The target was a probable ECF-like sigma factor, SigE, from Lentisphaera, or possibly one domain of it. Its site was a broad, mostly helical surface, which the starting 65-residue minibinder covered with two helices.

Target sequence: MDNDSQERFVILLGQVQPDLRRYIYSLCHNTGDTEDIFQETSLALWRKFDSYDKSQPFLNWAFRFAYFEVMKFREKAKKRQILSEETLKLLSEECQKDQDIKKDHERFLSGCVAKLDDKEKKLVKMRYSQKMTVVKINQYFGETGKKIYRALERIRFKLYACIDKHLETEGLK

Starting binder: SSEFLKAMRAELKYEMLKGVAKESLRLRKKHGLSDREFMKLVIKMDQQVEEILDVIFEELEEMFQ

Predicted starting complex, target first:
């Protein structure tokens, strides 16, 4: 498997992970078993990715592997995995980042929202929180046509770009 | 609405997962990880992506309440 295919697999797995876990849980009704089966499913998918038919949704292909792994899990005793000390250290280092990330994100996100002017903040609250129709928002601002949709798209892009830059700065992309 | 933030979350998640792919493959090569060890690393990094996005989007929803 070449480097481009390896990167594609990691992205695809990350995109489907929540749905795939929900599917496995629906079959085994146990959180611990779901995690174990998800790990075995992910490993099987990785090893077979060269045979994946790109014309089919990856999630559908993954469901077939998950179903097989659930059935296999029901038939066999639990097997133990032994991780290298190096792998345990890597996993431990990734776990420690969670506390620092929460505090940084709260301060940073306030800064991103502060870049919106009062009109922009009000527009988002009217549409998102108060669930006003575009017609009523247009009436409030004295606007017509598609102007509100374009403003909301600009606001979304401003927030996206600000958050994306923060994630890049923190080495999270 | 939820569609406004859902689209933004999906776009940010995609960019973060590209980072996961690059870093996890780098670590796989650097440490000679087995397939099983590599998948455990990728799964953990993906879970962290979801946790970070949950924090960001829970706060963002609160700020617009």
């Amino acid at each position: 498997m070449d480097n481009d295919s390896q990167e594609r697999f990691v992205i695809l797995l990350g995109q489907v992970q929540p749905d795939l876990r929900r599917y496995i849980y629906s079959l085994c009704h146990n959180t611990g078993d779901t995690e174990d089966i998800f790990q075995e499913t992910s490993l099987a998918l990785w090893r077979k990715f060269d045979s994946y038919d790109k014309s089919q949704p990856f999630l559908n292909w993954a469901f077939r592997f998950a179903y097989f792994e659930v059935m296999k899990f029901r038939e066999k005793a639990k097997k133990r995995q032994i991780l290298s000390e190096e792998t345990l250290k890597l996993l431990s280092e990734e776990c420690q980042k969670d506390q620092d990330i929460k505090k940084d994100h709260e301060r940073f996100l306030s800064g991103c929202v502060a870049k919106l002017d009062d009109k922009e903040k009000k527009l988002v609250k009217m549409r998102y929180s108060q669930k006003m129709t575009v017609v009523k928002i247009n009436q409030y601002f004295g606007e017509t046509g598609k102007k509100i949709y374009r403003a909301l798209e600009r606001i979304r892009f401003k927030l996206y770009a600000c958050i994306d830059k923060h994630l890049e700065t923190e080495g999270l992309k | 609405s939820s569609e406004f933030l859902k689209a933004m979350r999906a776009e940010l998640k995609y960019e973060m997962l590209k980072g996961v792919a690059k870093e996890s493959l780098r670590l796989r090569k650097k440490h000679g990880l087995s397939d099983r060890e590599f998948m455990k690393l990728v799964i953990k990094m993906d879970q962290q992506v979801e946790e970070i996005l949950d924090v960001i989007f829970e706060e963002l929803e609160e700020m617009f309440q």

All structures and binding effects here came from computational prediction, and none was measured at the bench. Each design was made from the best one so far, the incumbent, and compared with it. Swaps always refer to binder residues.

## Design 1: Y14D

Basically, Y14D pushed predicted binding downward, and the swap was dropped. The tyrosine on helix 1 had rested against target I11, whereas aspartate only grazed target Q15. A short, charged side chain was probably poor cover for that hydrophobic spot.

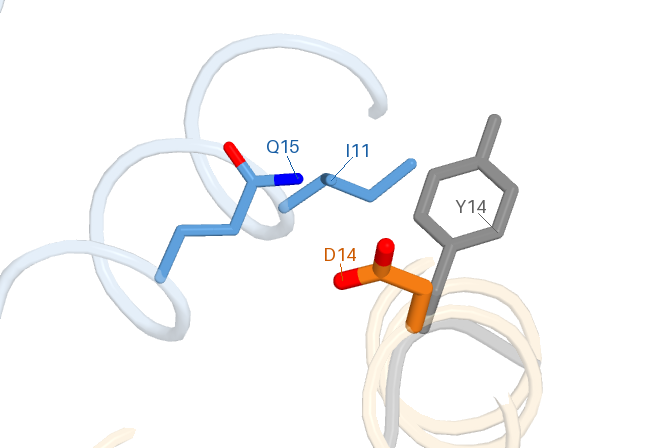
Y14D beside target I11 and Q15, with the old side chain gray, the new one orange and target residues blue. Dashes in these pictures mark polar contacts in a single prediction; only those that persist from model to model count as bonds in the text.

## Design 2: E15S

Once E15S was made, the binder was predicted to grip about as tightly as the incumbent, which stayed. On helix 1, glutamate had only brushed target Y160, D164 and K173. Serine hydrogen-bonded to the last two, but such bonds compete with water and may have added little.

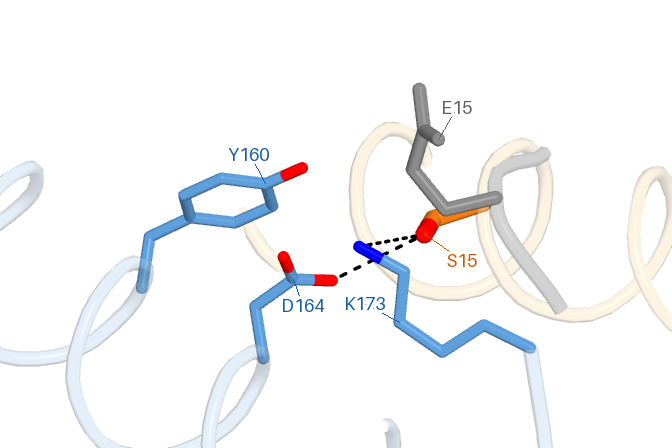
E15S with target Y160, D164 and K173.

## Design 3: Q48N

With Q48N present, modelled binding appeared greatly diminished, and the swap was discarded. On helix 2, asparagine kept glutamine's hydrogen bond to the backbone of target E94, added another to that residue, and packed against target D98 instead of E94. Nearby packing was reshuffled, but the contacts did not explain so large a loss.

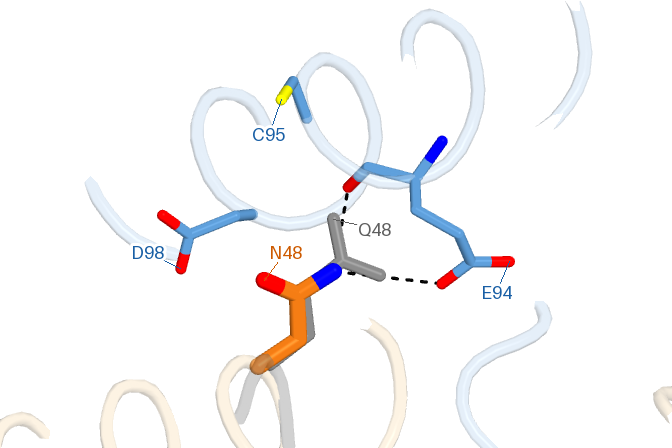
Q48N with target E94, C95 and D98.

## Design 4: K40L+E51S

For K40L+E51S, binding was expected to decrease relative to the incumbent, so neither helix 2 swap was kept. Leucine still lay against target Q39 and L83 but lost lysine's hydrogen bonds to target Q39 and Q81. Serine removed a negative charge near target D98 and made no lasting contact. The missing bonds were a plausible cause, though the swaps were not tested separately.

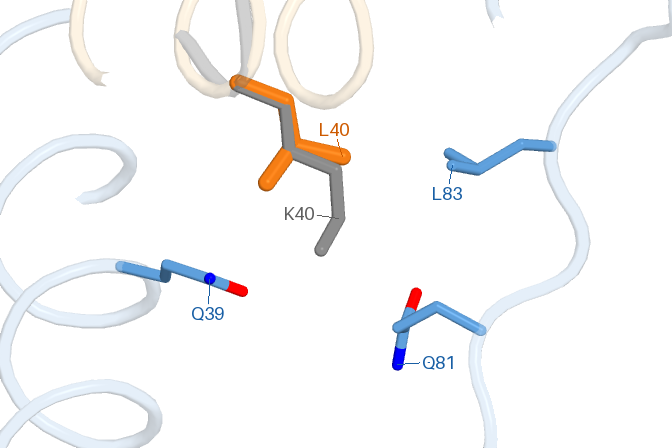
K40L with target Q39, Q81 and L83.

## Design 5: I52T

I52T was predicted to be affinity-enhancing and became the incumbent. Isoleucine on helix 2 had touched target I101, H105 and L172. Threonine kept only H105, which binder V55 now also reached. A smaller, more polar residue may have let the helix settle better, although the contacts gave no clear reason.

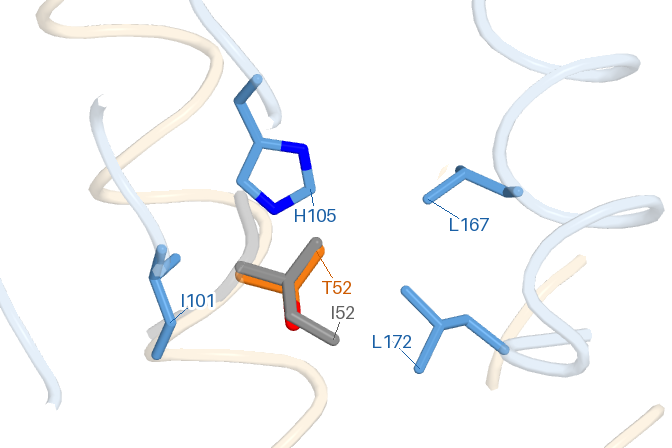
I52T with target I101, H105, L167 and L172.

## Design 6: D46Y

Compared with the incumbent, D46Y produced tighter computed binding and was carried forward alongside I52T. The aspartate on helix 2 had offered just a backbone hydrogen bond to target Q17. Tyrosine nestled against target V10, L13, G14 and Q17 and hydrogen-bonded to the backbone of V10 and G14. Glycine leaves a hollow on a helix surface, and the ring probably filled it while the hydroxyl found polar partners.

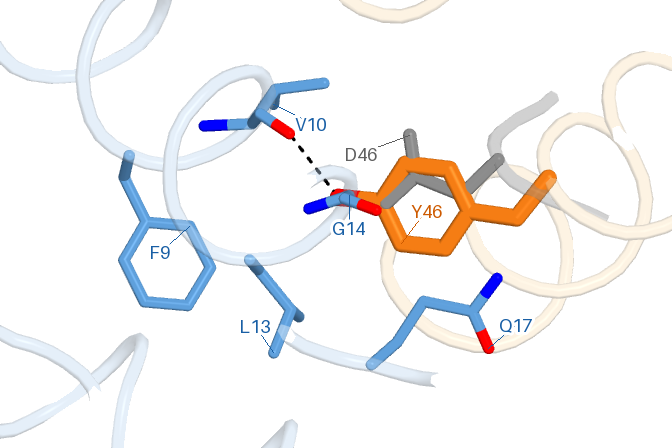
D46Y with target F9, V10, L13, G14 and Q17.

## Design 7: E59K

In short, E59K sent predicted binding down and was set aside. Lysine, late in helix 2, kept glutamate's contact with target L109 and added one with target E106, without forming a salt bridge. Binder K44 lost touch with target C95, but that had also happened with I52T, so the cause remained unclear.

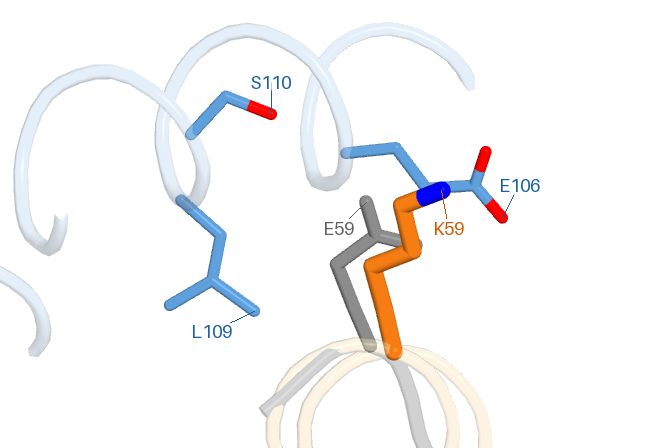
E59K with target E106, L109 and S110.

## Design 8: R36I

After R36I, the modelled binder held the target more loosely than the incumbent did, so arginine stayed. Both side chains leaned on target L43 from helix 2, but only arginine could form the salt bridge with target E40. That charge pair likely supplied something hydrophobic contact alone could not.

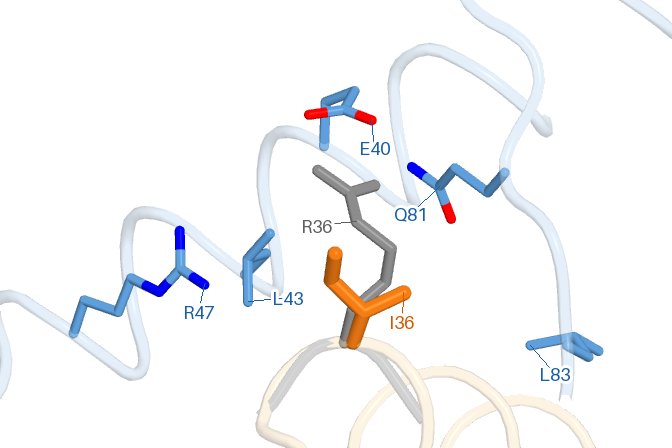
R36I with target E40, L43, R47, Q81 and L83.

## Design 9: A21R+D35Y

In the presence of A21R+D35Y, predicted binding appeared sharply reduced, and the pair was rejected. Alanine on helix 1 had sat against target E7 and V10, while aspartate on helix 2 had a hydrogen bond to target W46 and a salt bridge with target R47. The variant could not be placed reliably, so its contacts were unknown. Crowding by arginine was one possibility, but neither swap could be singled out.

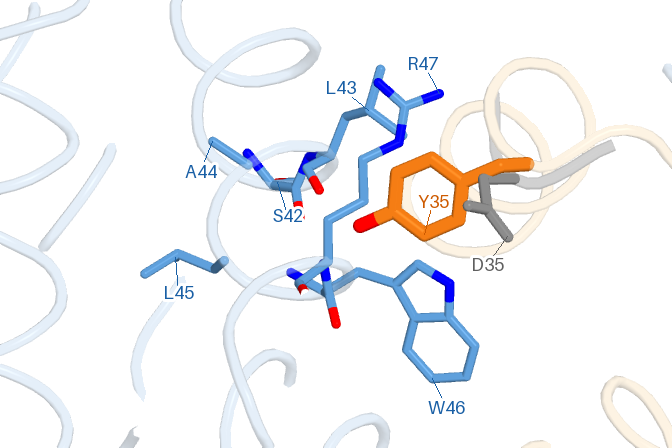
D35Y, with the variant laid onto the earlier design's pose, near target L43, W46 and R47.

## Design 10: R36D+M63Y

With R36D+M63Y, binding was expected to fall below that of the incumbent, which remained. Aspartate replaced the salt bridge to target E40 with two neighboring negative charges. At the far end of helix 2, methionine had spanned target L109, S110 and V113, while tyrosine reached only V113. Either swap could have hurt, though the result fitted the earlier loss with R36I.

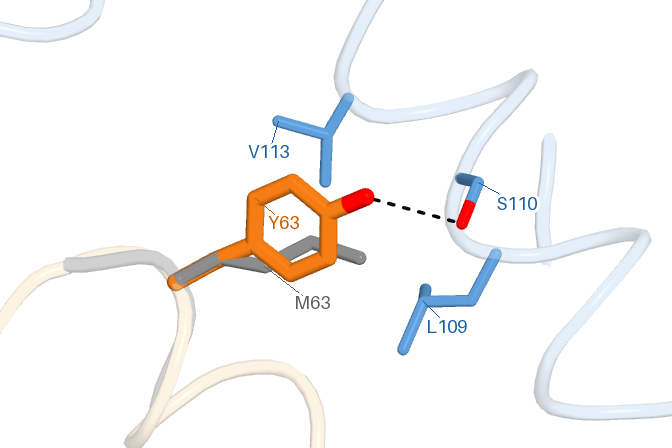
M63Y with target L109, S110 and V113.

## Design 11: L27K

L27K came out as affinity-preserving in the prediction and was not adopted. Leucine on helix 1 had hardly reached target E94. Lysine formed a salt bridge with it but also approached the positive target K97, so attraction and repulsion may have cancelled.

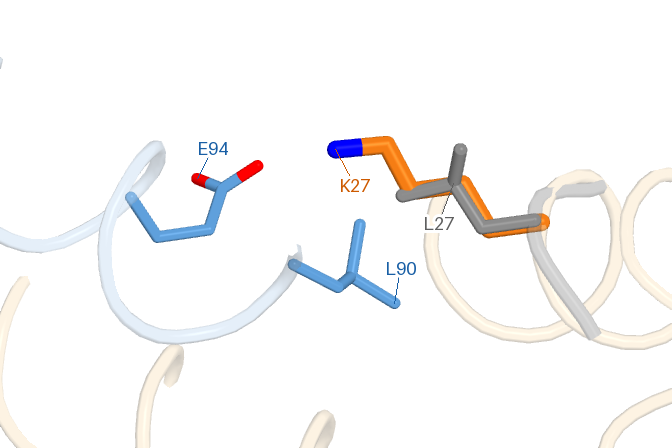
L27K with target L90 and E94.

## Design 12: F38V

Set against the incumbent, F38V gave roughly equivalent computed binding and was left out. Valine on helix 2 still met target W46, suggesting that an aromatic ring was not essential here. Helix 1 gained contacts with target N3, Q6 and V10, perhaps offsetting those the binder lost with target T87 and L90.

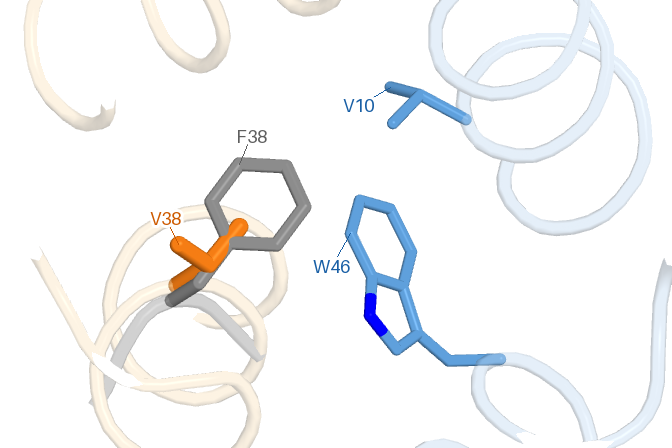
F38V with target V10 and W46.

## Design 13: L17W

Put simply, L17W drove predicted binding far downward, so leucine stayed. From helix 1 it had fitted against target I11, G14 and Q15, and tryptophan lost I11. Binder K13 also lost its hydrogen bond to the target G14 backbone, and binder Y46 came off target L13. The bulky ring probably pried apart a snug patch.

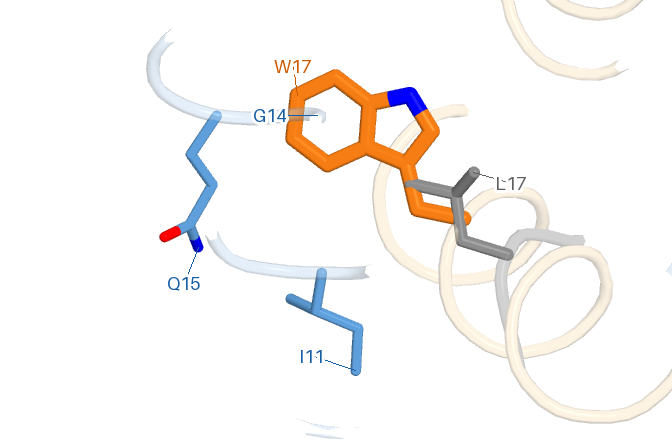
L17W with target I11, G14 and Q15.

## Design 14: Q48R

Once Q48R was in, the predicted grip was looser than the incumbent's, and the swap was dropped. Glutamine on helix 2 by now only skimmed target C95. Arginine formed a salt bridge with target E94 and touched target K97, D98 and L172. Repulsion from K97 may have mattered, but neutral asparagine had also lost, hinting that glutamine's particular size and polarity suited the spot.

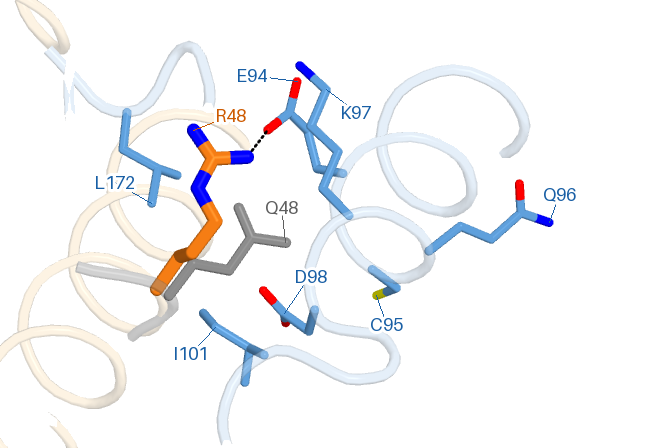
Q48R with target residues including E94, K97, D98 and L172.

## Design 15: F4E+E51D

F4E+E51D was computed to be affinity-enhancing and became the incumbent. Phenylalanine, early in helix 1, had lain against target V124, I155 and R156, whereas glutamate formed a salt bridge with target R127. Position 51 on helix 2 had no stable contact before or after. The binder shifted, with its M8 leaving target L159 and Y160 and its L12 leaving target D164. The new charge pair may have favored this placement, but the gain belonged to the two swaps together.

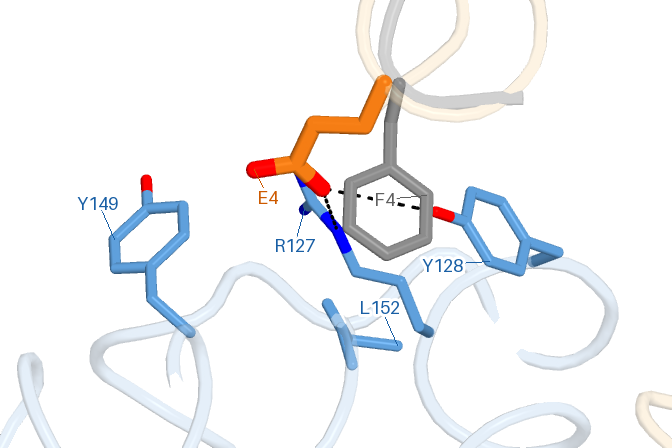
F4E, with the old binder laid onto the new pose, near target R127, Y128, Y149 and L152.

## Design 16: D35L

With D35L in place, modelled binding appeared essentially unaffected, and the incumbent stood. On helix 2, leucine traded aspartate's hydrogen bond to target W46 and salt bridge with target R47 for packing against both and target L43. The pose moved, bringing binder R36 near the like-charged target R47. Hydrophobic contact seemingly made up for the lost polar bonds.

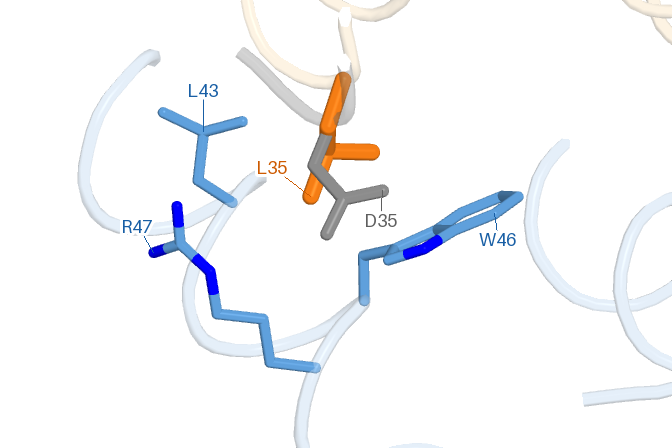
D35L with target L43, W46 and R47.

## Design 17: E11G

Basically, E11G left predicted binding about where it was, and it was not kept. Neither residue at this helix 1 position held a consistent contact with the target, which probably explained the tolerance, although the pose shifted.

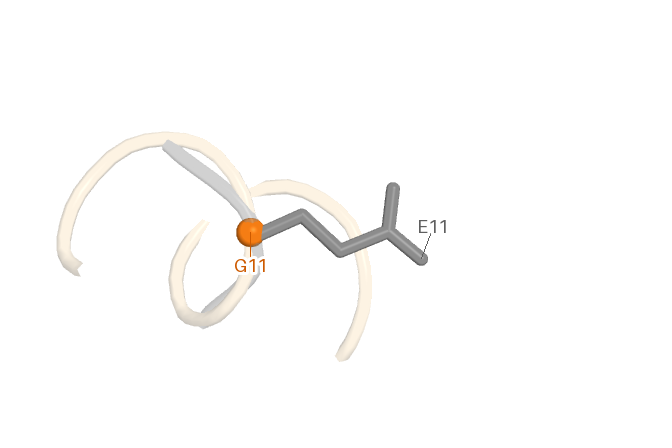
E11G, with the old binder laid onto the new pose and no target residue close enough to draw.

## What this target wanted

The best design overall was design 15, carrying F4E+D46Y+E51D+I52T. Its interface was confidently modelled, and its predicted binding was far better than the starting binder's.

Final binder: SSEELKAMRAELKYEMLKGVAKESLRLRKKHGLSDREFMKLVIKMYQQVEDTLDVIFEELEEMFQ

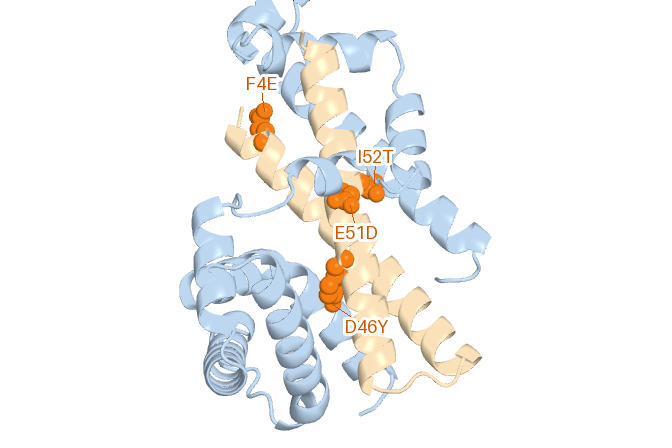
The final complex, with the target pale blue, the binder pale orange and side chains that differ from the start as orange spheres.

The predictions favored close cover of the target's V10 to Q17 stretch, using tyrosines at binder positions 14 and 46, leucine at 17 and, less certainly, a small residue at 21. On the neighboring patch, binder M39 and I43 supplied hydrophobic packing, and arginine was preferred at 36, opposite target E40. Beside target W46, binder position 35 accepted aspartate or leucine, and 38 accepted phenylalanine or valine.

Elsewhere on the binder, they favored threonine at 52, glutamine at 48 and glutamate at 59, plus E4 facing target R127, tested only together with D51. They argued against aspartate at 14, tryptophan at 17, losing the positive charge at 36, asparagine or arginine at 48, and lysine at 59. An extra hydrogen bond or salt bridge was, on its own, no guarantee of tighter predicted binding.